Client: What surface does this minibinder cover on its target, a DUF664 domain-containing protein from Nocardioides zhouii?

The target sequence is: MPPPTTDLIRTALLDCVTTSDDLVRDELLGWLDSKRRHVIAQVEAMPAEARRRTHVPSGWTPLGLVRHLTLDVERVWLRGAMAGEPVEIPQGYDGWVAPDGLSDEQVLQDYRDECREASAAVASMPLGQGLAWWFDGERPYSSLREVLLHVLVETTTPRRPPRHLP

The 68-residue starting design is: MARLRLLKDKRFYREFEATDARGNRLYVFVAKRRTPANGQRAVMYRRAAGATFTPAEIAEIIAELRRR

Modelled complex:
Amino acid sequence: MPPPTTDLIRTALLDCVTTSDDLVRDELLGWLDSKRRHVIAQVEAMPAEARRRTHVPSGWTPLGLVRHLTLDVERVWLRGAMAGEPVEIPQGYDGWVAPDGLSDEQVLQDYRDECREASAAVASMPLGQGLAWWFDGERPYSSLREVLLHVLVETTTPRRPPRHLP
Amino acid sequence: MARLRLLKDKRFYREFEATDARGNRLYVFVAKRRTPANGQRAVMYRRAAGATFTPAEIAEIIAELRRR
Repeated sequence: MPPPTTDLIRTALLDCVTTSDDLVRDELLGWLDSKRRHVIAQVEAMPAEARRRTHVPSGWTPLGLVRHLTLDVERVWLRGAMAGEPVEIPQGYDGWVAPDGLSDEQVLQDYRDECREASAAVASMPLGQGLAWWFDGERPYSSLREVLLHVLVETTTPRRPPRHLP
Repeated sequence: MARLRLLKDKRFYREFEATDARGNRLYVFVAKRRTPANGQRAVMYRRAAGATFTPAEIAEIIAELRRR
């Protein structure tokens, strides 16, 4: 039977490491939430007629960007890849299109709702938790930490592939 | 009821085609590893253009494929 002091020290060290990871995860989620709010504020500050108009040669619209962040980024990576919830992937570039049948406010509200659910899905997850799967391609992300950084980068510097490409 | 066919067997996942009696197709990507948080295989899916599936039909297909 091991001495009680050795077990207490081991338990305290494990608790300390877990608490540190929890603080880093929560900090990354806080930064992500700040950038999520910034995206929403940028779109809401635009004149309504500008939100569905192309302003860049690559052809995406501000509300189309919000739709992409909802369907292709937050939902796929956090709820799908990390939490294991079944996720529908939009066909082609459909995730970059804010449908005419959804109002501007509904597109923005869908993003708010997705961000809340995505954060909730990983709120208790260890920062080092791995993904169960990966699409073919380059090196997969290996942990929640890397996935959160990816989502953060996508939220701050989104890139749409050129039109007519897979 | 949907007919299930393995299309691809990749390093980290399998791709299946589910076809219902009306010819609607669903493409389902099923992880080979189990997600540590809940012990289930992560699933992503995409409908073929024009395909119609109810949420219940999709859930049944996913549940079956998660068992494999």

Consultant: Mainly two loops. The target's Gly84 to Gln91 stretch pairs backbone to backbone with the binder's fourth strand. Beside it, the target's Trp133, Trp134 and Phe135 form an aromatic patch, bordered by Asp136. All structures and mutation outcomes here come from computational prediction rather than measurement.

Client: What does Tyr13→Pro do in the binder's second strand?

Consultant: Computed binding goes down sharply. Proline still touches the target's Trp133 and Phe135, as tyrosine does, but it lacks an aromatic ring and a backbone NH, so it probably suits both patch and strand poorly. The starting design remains the running best.

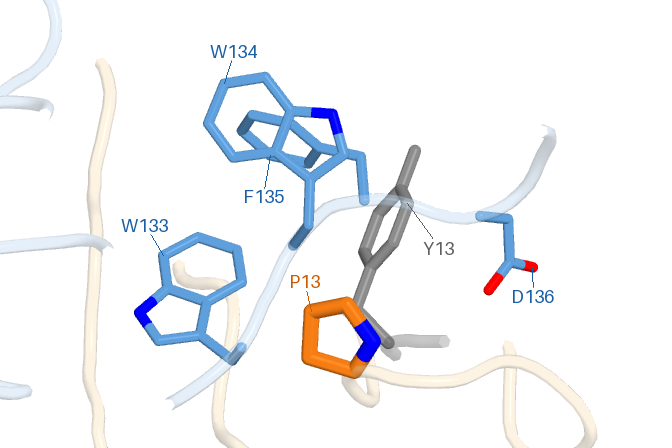
Tyr13→Pro beside target Trp133, Trp134, Phe135 and Asp136, with the old side chain gray, the new one orange and target residues blue. Dashes in these pictures mark polar contacts in a single prediction; the discussion ignores those that don't recur across predictions.

Client: And Ala42→Gly, just before the fourth strand?

Consultant: Predicted affinity rises, and this mutant becomes the running best. Alanine rests against the target's Gly84 and Trp133, while glycine only grazes them. Removing the methyl group may ease a tight fit or free the backbone entering the strand.

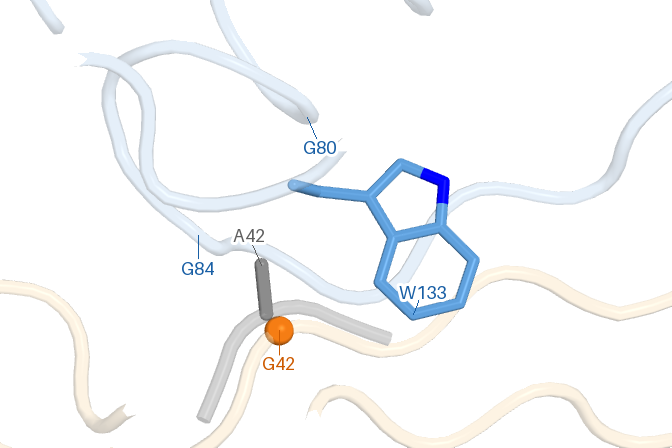
Ala42→Gly with target Gly80, Gly84 and Trp133.

Client: How does Arg66→Glu fare in the binder's helix?

Consultant: It is predicted to be damaging and is dropped. Arginine hydrogen-bonds to the backbone of target Gly84 and lies against Pro86, whereas glutamate makes no lasting contact. Its charge may also be unwelcome near the target's acidic Glu85 and Glu88.

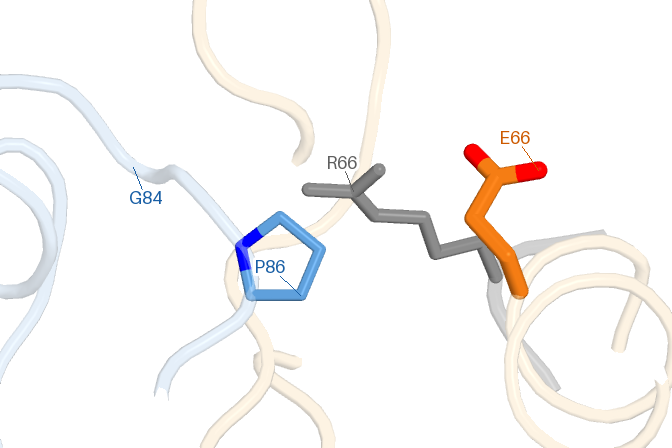
Arg66→Glu with target Gly84 and Pro86.

Client: What about Arg11→Glu, in a binder loop?

Consultant: Computed binding goes up, so Glu11 joins Gly42 in the running best. Neither residue at position 11 holds a steady target contact in this comparison, suggesting an indirect effect. Binder Phe12 now meets target Asp136, binder Met44 reaches target Trp134, and binder Arg46 hydrogen-bonds to target Gln91, though some packing elsewhere is lost.

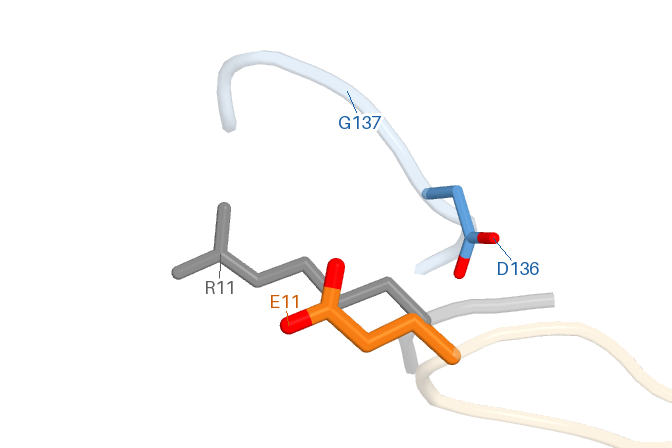
Arg11→Glu with target Asp136 and Gly137.

Client: What happens with Ala56→Glu in the helix?

Consultant: Predicted affinity is about unchanged. Neither side chain engages the target, which probably explains the indifference. The running best keeps alanine.

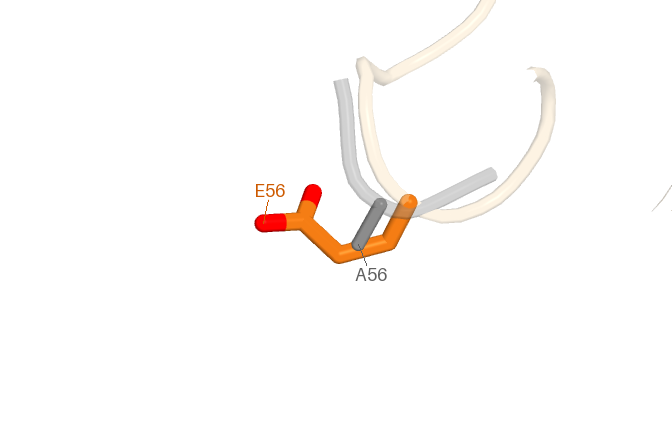
Ala56→Glu, with no target residue near enough to draw.

Client: And Ala31→Arg, in the third strand?

Consultant: Predicted affinity falls steeply, so alanine stays. It sits against target Trp133. Arginine keeps that contact and adds packing and a hydrogen bond to the backbone of target Trp134, but binder Met44 loses Trp134 and binder Phe12 loses target Asp136. The long side chain seems to disturb the surrounding fit.

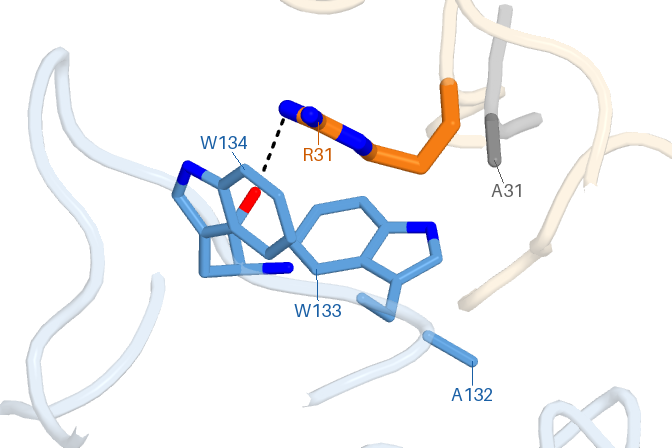
Ala31→Arg with target Ala132, Trp133 and Trp134.

Client: What does Met44→Leu do in the fourth strand?

Consultant: Computed binding goes down, and methionine is retained. It bridges both parts of the site, touching the target's Gly80, Val87, Ile89 and the aromatic patch. Leucine keeps much of this but loses Gly80 and Trp133, perhaps because its shorter, branched shape cannot reach as far.

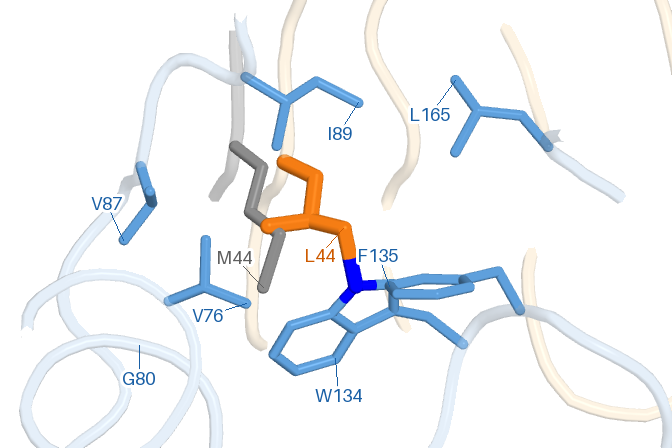
Met44→Leu with target Val76, Gly80, Val87, Ile89, Trp134, Phe135 and Leu165.

Client: And Arg47→Thr, further along that strand?

Consultant: This mutation is predicted to be severely damaging and is not kept. Arginine lies along target Glu88 and forms a salt bridge with it. Threonine offers a hydrogen bond instead, apparently a poor substitute for the charge pairing and packing.

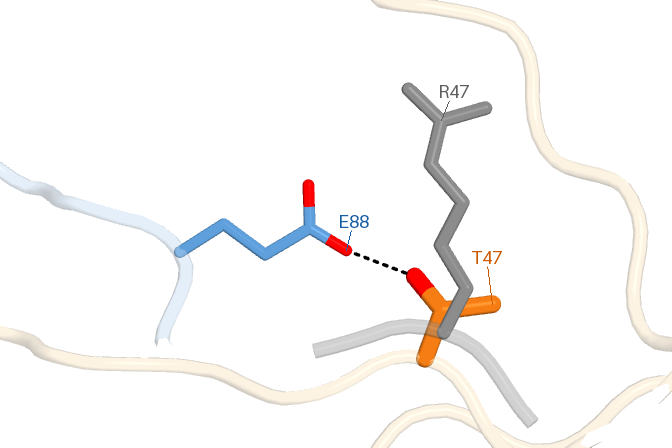
Arg47→Thr with target Glu88.

Client: How about Phe29→Leu, in the third strand?

Consultant: It is predicted to be tolerated, leaving the running best as it is. Phenylalanine touches the target's Ile89, Phe135 and Pro166, while leucine settles against target Trp133. Another sizeable hydrophobic side chain can apparently find comparable packing here.

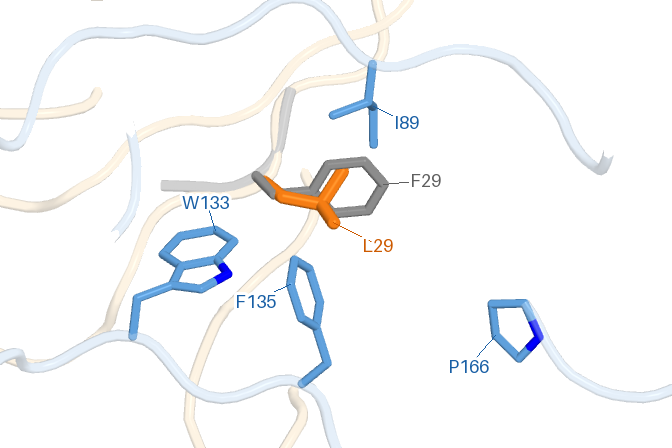
Phe29→Leu with target Ile89, Trp133, Phe135 and Pro166.

Client: What comes of Ala31→Lys?

Consultant: Computed binding goes down a long way, and alanine stays. Like arginine, lysine keeps target Trp133 and hydrogen-bonds to the backbone of target Trp134, while binder Met44 loses its hold on Trp134. Both mutants suggest limited room, although neither separates size from positive charge.

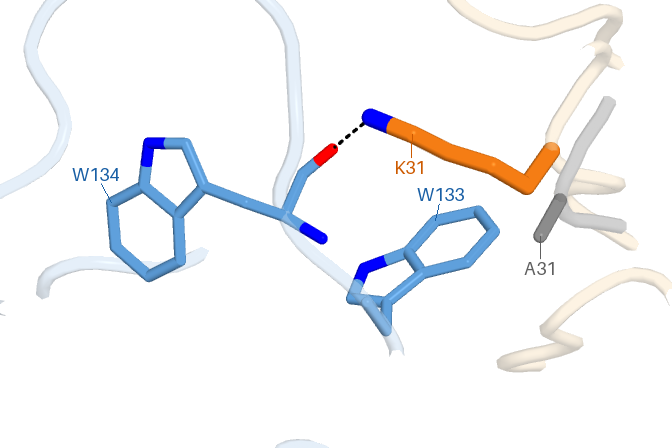
Ala31→Lys with target Trp133 and Trp134.

Client: And Tyr45→Leu, in the fourth strand?

Consultant: Predicted affinity falls sharply, so the mutation is discarded. The backbone hydrogen bonds to target Val87 and Ile89 survive, as does contact with target Glu88, but tyrosine's packing against Pro86 and Val87 is gone. Strand pairing seems to need the broad ring's support.

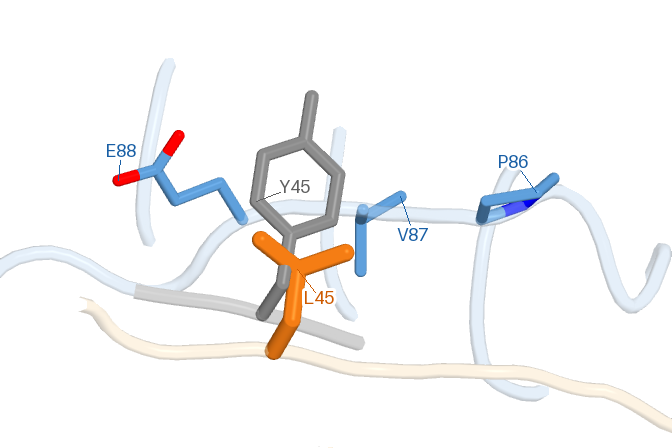
Tyr45→Leu with target Pro86, Val87 and Glu88.

Client: What about Asn38→Phe, in the loop leading to that strand?

Consultant: It is predicted to be damaging, and asparagine remains. Both residues merely brush target Ala83, so local contacts don't explain the result. Further away, binder Arg46 loses its packing with target Ile89 and its hydrogen bond to target Gln91.

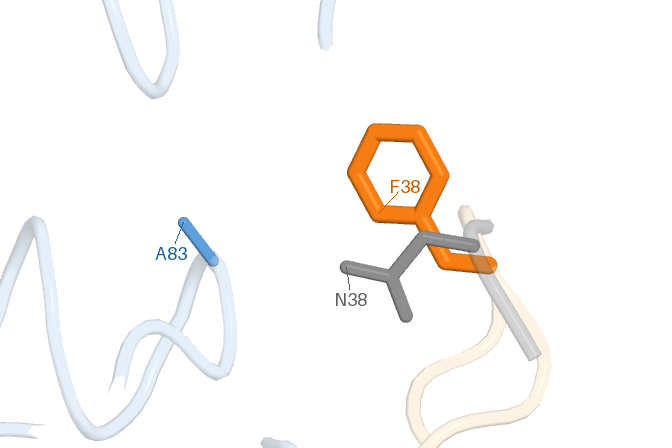
Asn38→Phe with target Ala83.

Client: How does Phe29→Ser turn out?

Consultant: Computed binding goes down, so phenylalanine stays. Serine trades the ring's contacts for target Trp133, and binder Tyr13 loses that tryptophan. Since leucine makes the same trade at position 29 without a predicted cost, serine's small size or polarity is the likelier problem.

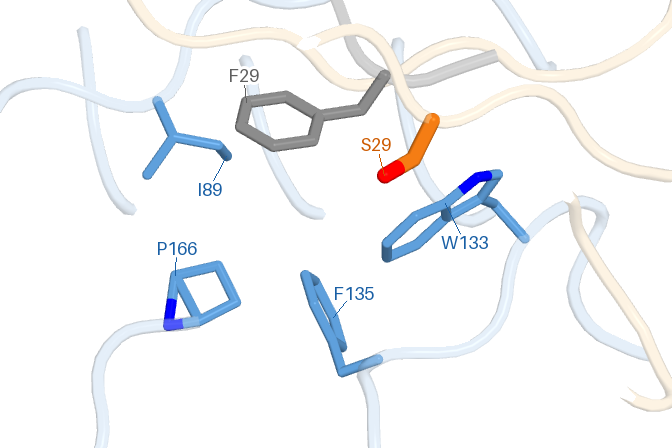
Phe29→Ser with target Ile89, Trp133, Phe135 and Pro166.

Client: And the loop mutation Arg41→Phe?

Consultant: Computed binding holds roughly level, and the running best is unchanged. Either residue only skims target Gly84. The binder's helix loses its contacts with target Gly84 and Pro86, which suggests that those are dispensable.

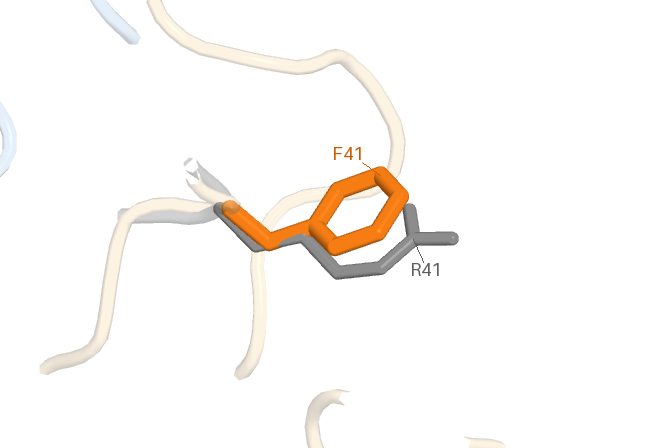
Arg41→Phe, with no target residue close enough to be shown.

Client: What does Gly42→Ala do in the running best?

Consultant: Predicted affinity falls, so glycine is kept. The restored methyl group presses on target Trp133, which glycine hardly reaches, while binder Val43 loses target Pro86 and binder Met44 loses target Trp134. The modelled preference for glycine thus holds with either arginine or glutamate at binder position 11.

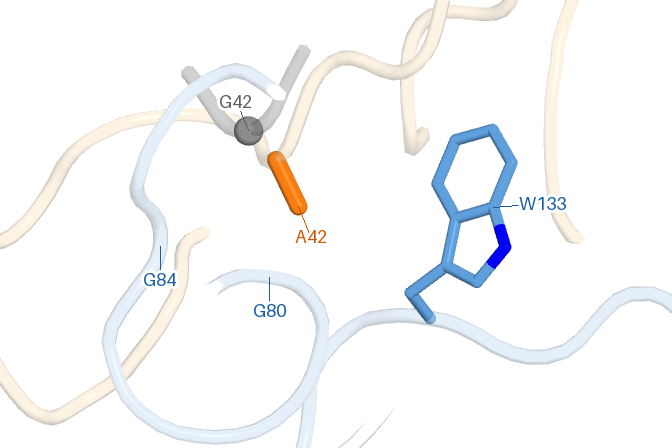
Gly42→Ala with target Gly80, Gly84 and Trp133.

Client: What about Met44→Ile?

Consultant: The mutation is predicted to be damaging and is set aside. Isoleucine retains the target's Ile89, Trp133 and Phe135 but loses Gly80, Val87 and Trp134, and the binder shifts on the target. As with leucine, a branched side chain seems to fill this space less well than flexible methionine.

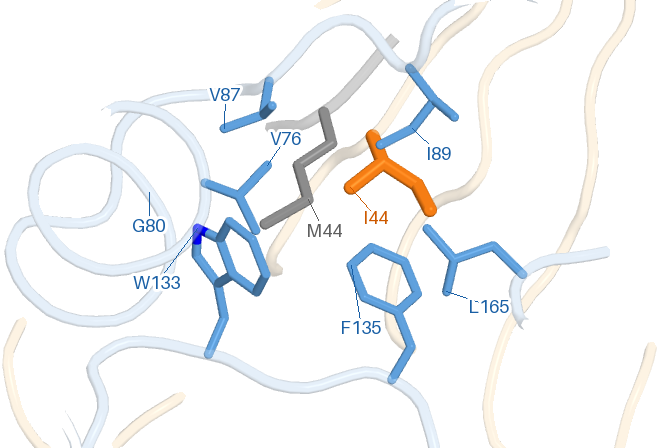
Met44→Ile with target Val76, Gly80, Val87, Ile89, Trp133, Phe135 and Leu165.

Client: And Arg66→Gln?

Consultant: It is predicted to be advantageous and enters the running best. Glutamine gives up arginine's hydrogen bond to target Gly84 and scarcely meets Pro86, so its contacts don't explain the gain. Glutamate also loses those contacts, in an earlier background, which points to negative charge as its likely drawback.

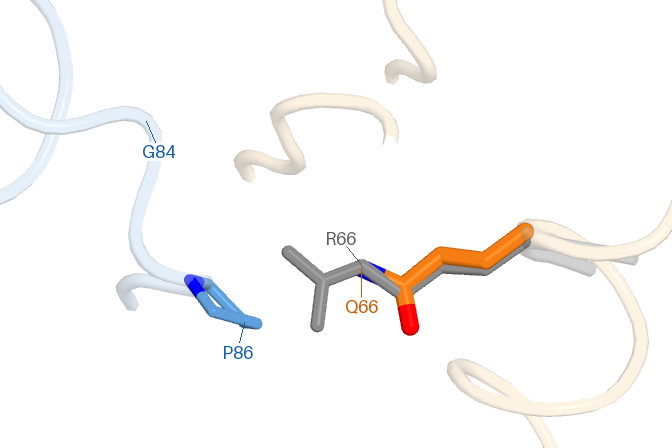
Arg66→Gln with target Gly84 and Pro86.

Client: How does Phe29→Val fare?

Consultant: Computed binding goes down steeply, and phenylalanine stays. Valine loses the target's Ile89, Phe135 and Pro166 and only grazes Trp134, while binder Lys10 and Glu11 lose contact with target Asp136. Unlike leucine and serine, it finds no replacement packing on target Trp133, which may explain the larger cost.

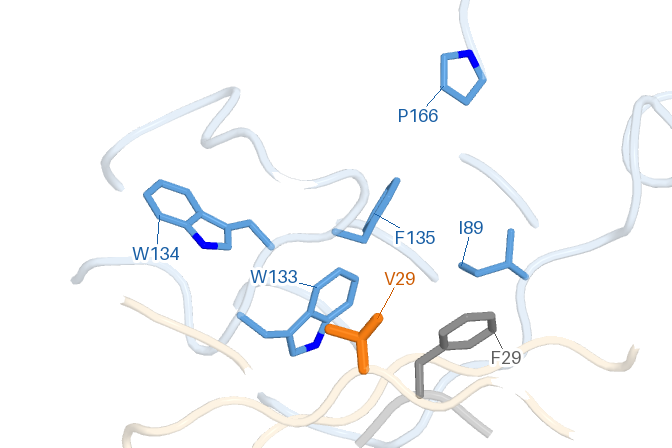
Phe29→Val with target Ile89, Trp133, Trp134, Phe135 and Pro166.

Client: Which design is best overall?

Consultant: The one carrying Arg11→Glu, Ala42→Gly and Arg66→Gln. Its predicted binding is far better than the starting design's, and its interface is modelled with confidence.

Its sequence is: MARLRLLKDKEFYREFEATDARGNRLYVFVAKRRTPANGQRGVMYRRAAGATFTPAEIAEIIAELQRR

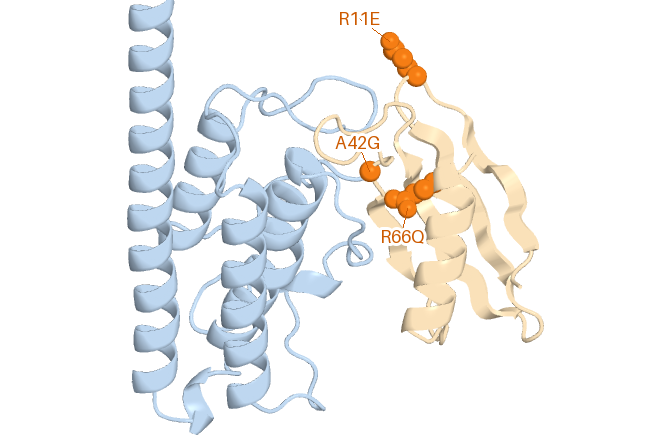
The whole final complex, with the target pale blue, the binder pale orange and the side chains that differ from the start as orange spheres.

Client: So what does this target want from a binder?

Consultant: The predictions favor a strand that pairs with target Val87 and Ile89 through binder positions 43 and 45. Along it, they favor flexible methionine at 44 reaching the aromatic patch, tyrosine's ring at 45, and arginine at 47 opposite target Glu88. On the binder's neighboring strands, they favor tyrosine at 13, a large hydrophobic residue such as phenylalanine or leucine at 29, and small alanine at 31 against target Trp133. Around the edge, they prefer glycine at 42, neutral glutamine at 66, and glutamate at 11, whose loop hydrogen-bonds through its backbone to target Asp136 despite the nearby like charge.

They disfavor proline at 13, serine or valine at 29, long positive side chains at 31, phenylalanine at 38, branched replacements at 44, leucine at 45, threonine at 47 and glutamate at 66. In these models, an added contact is worth little if the central packing suffers for it.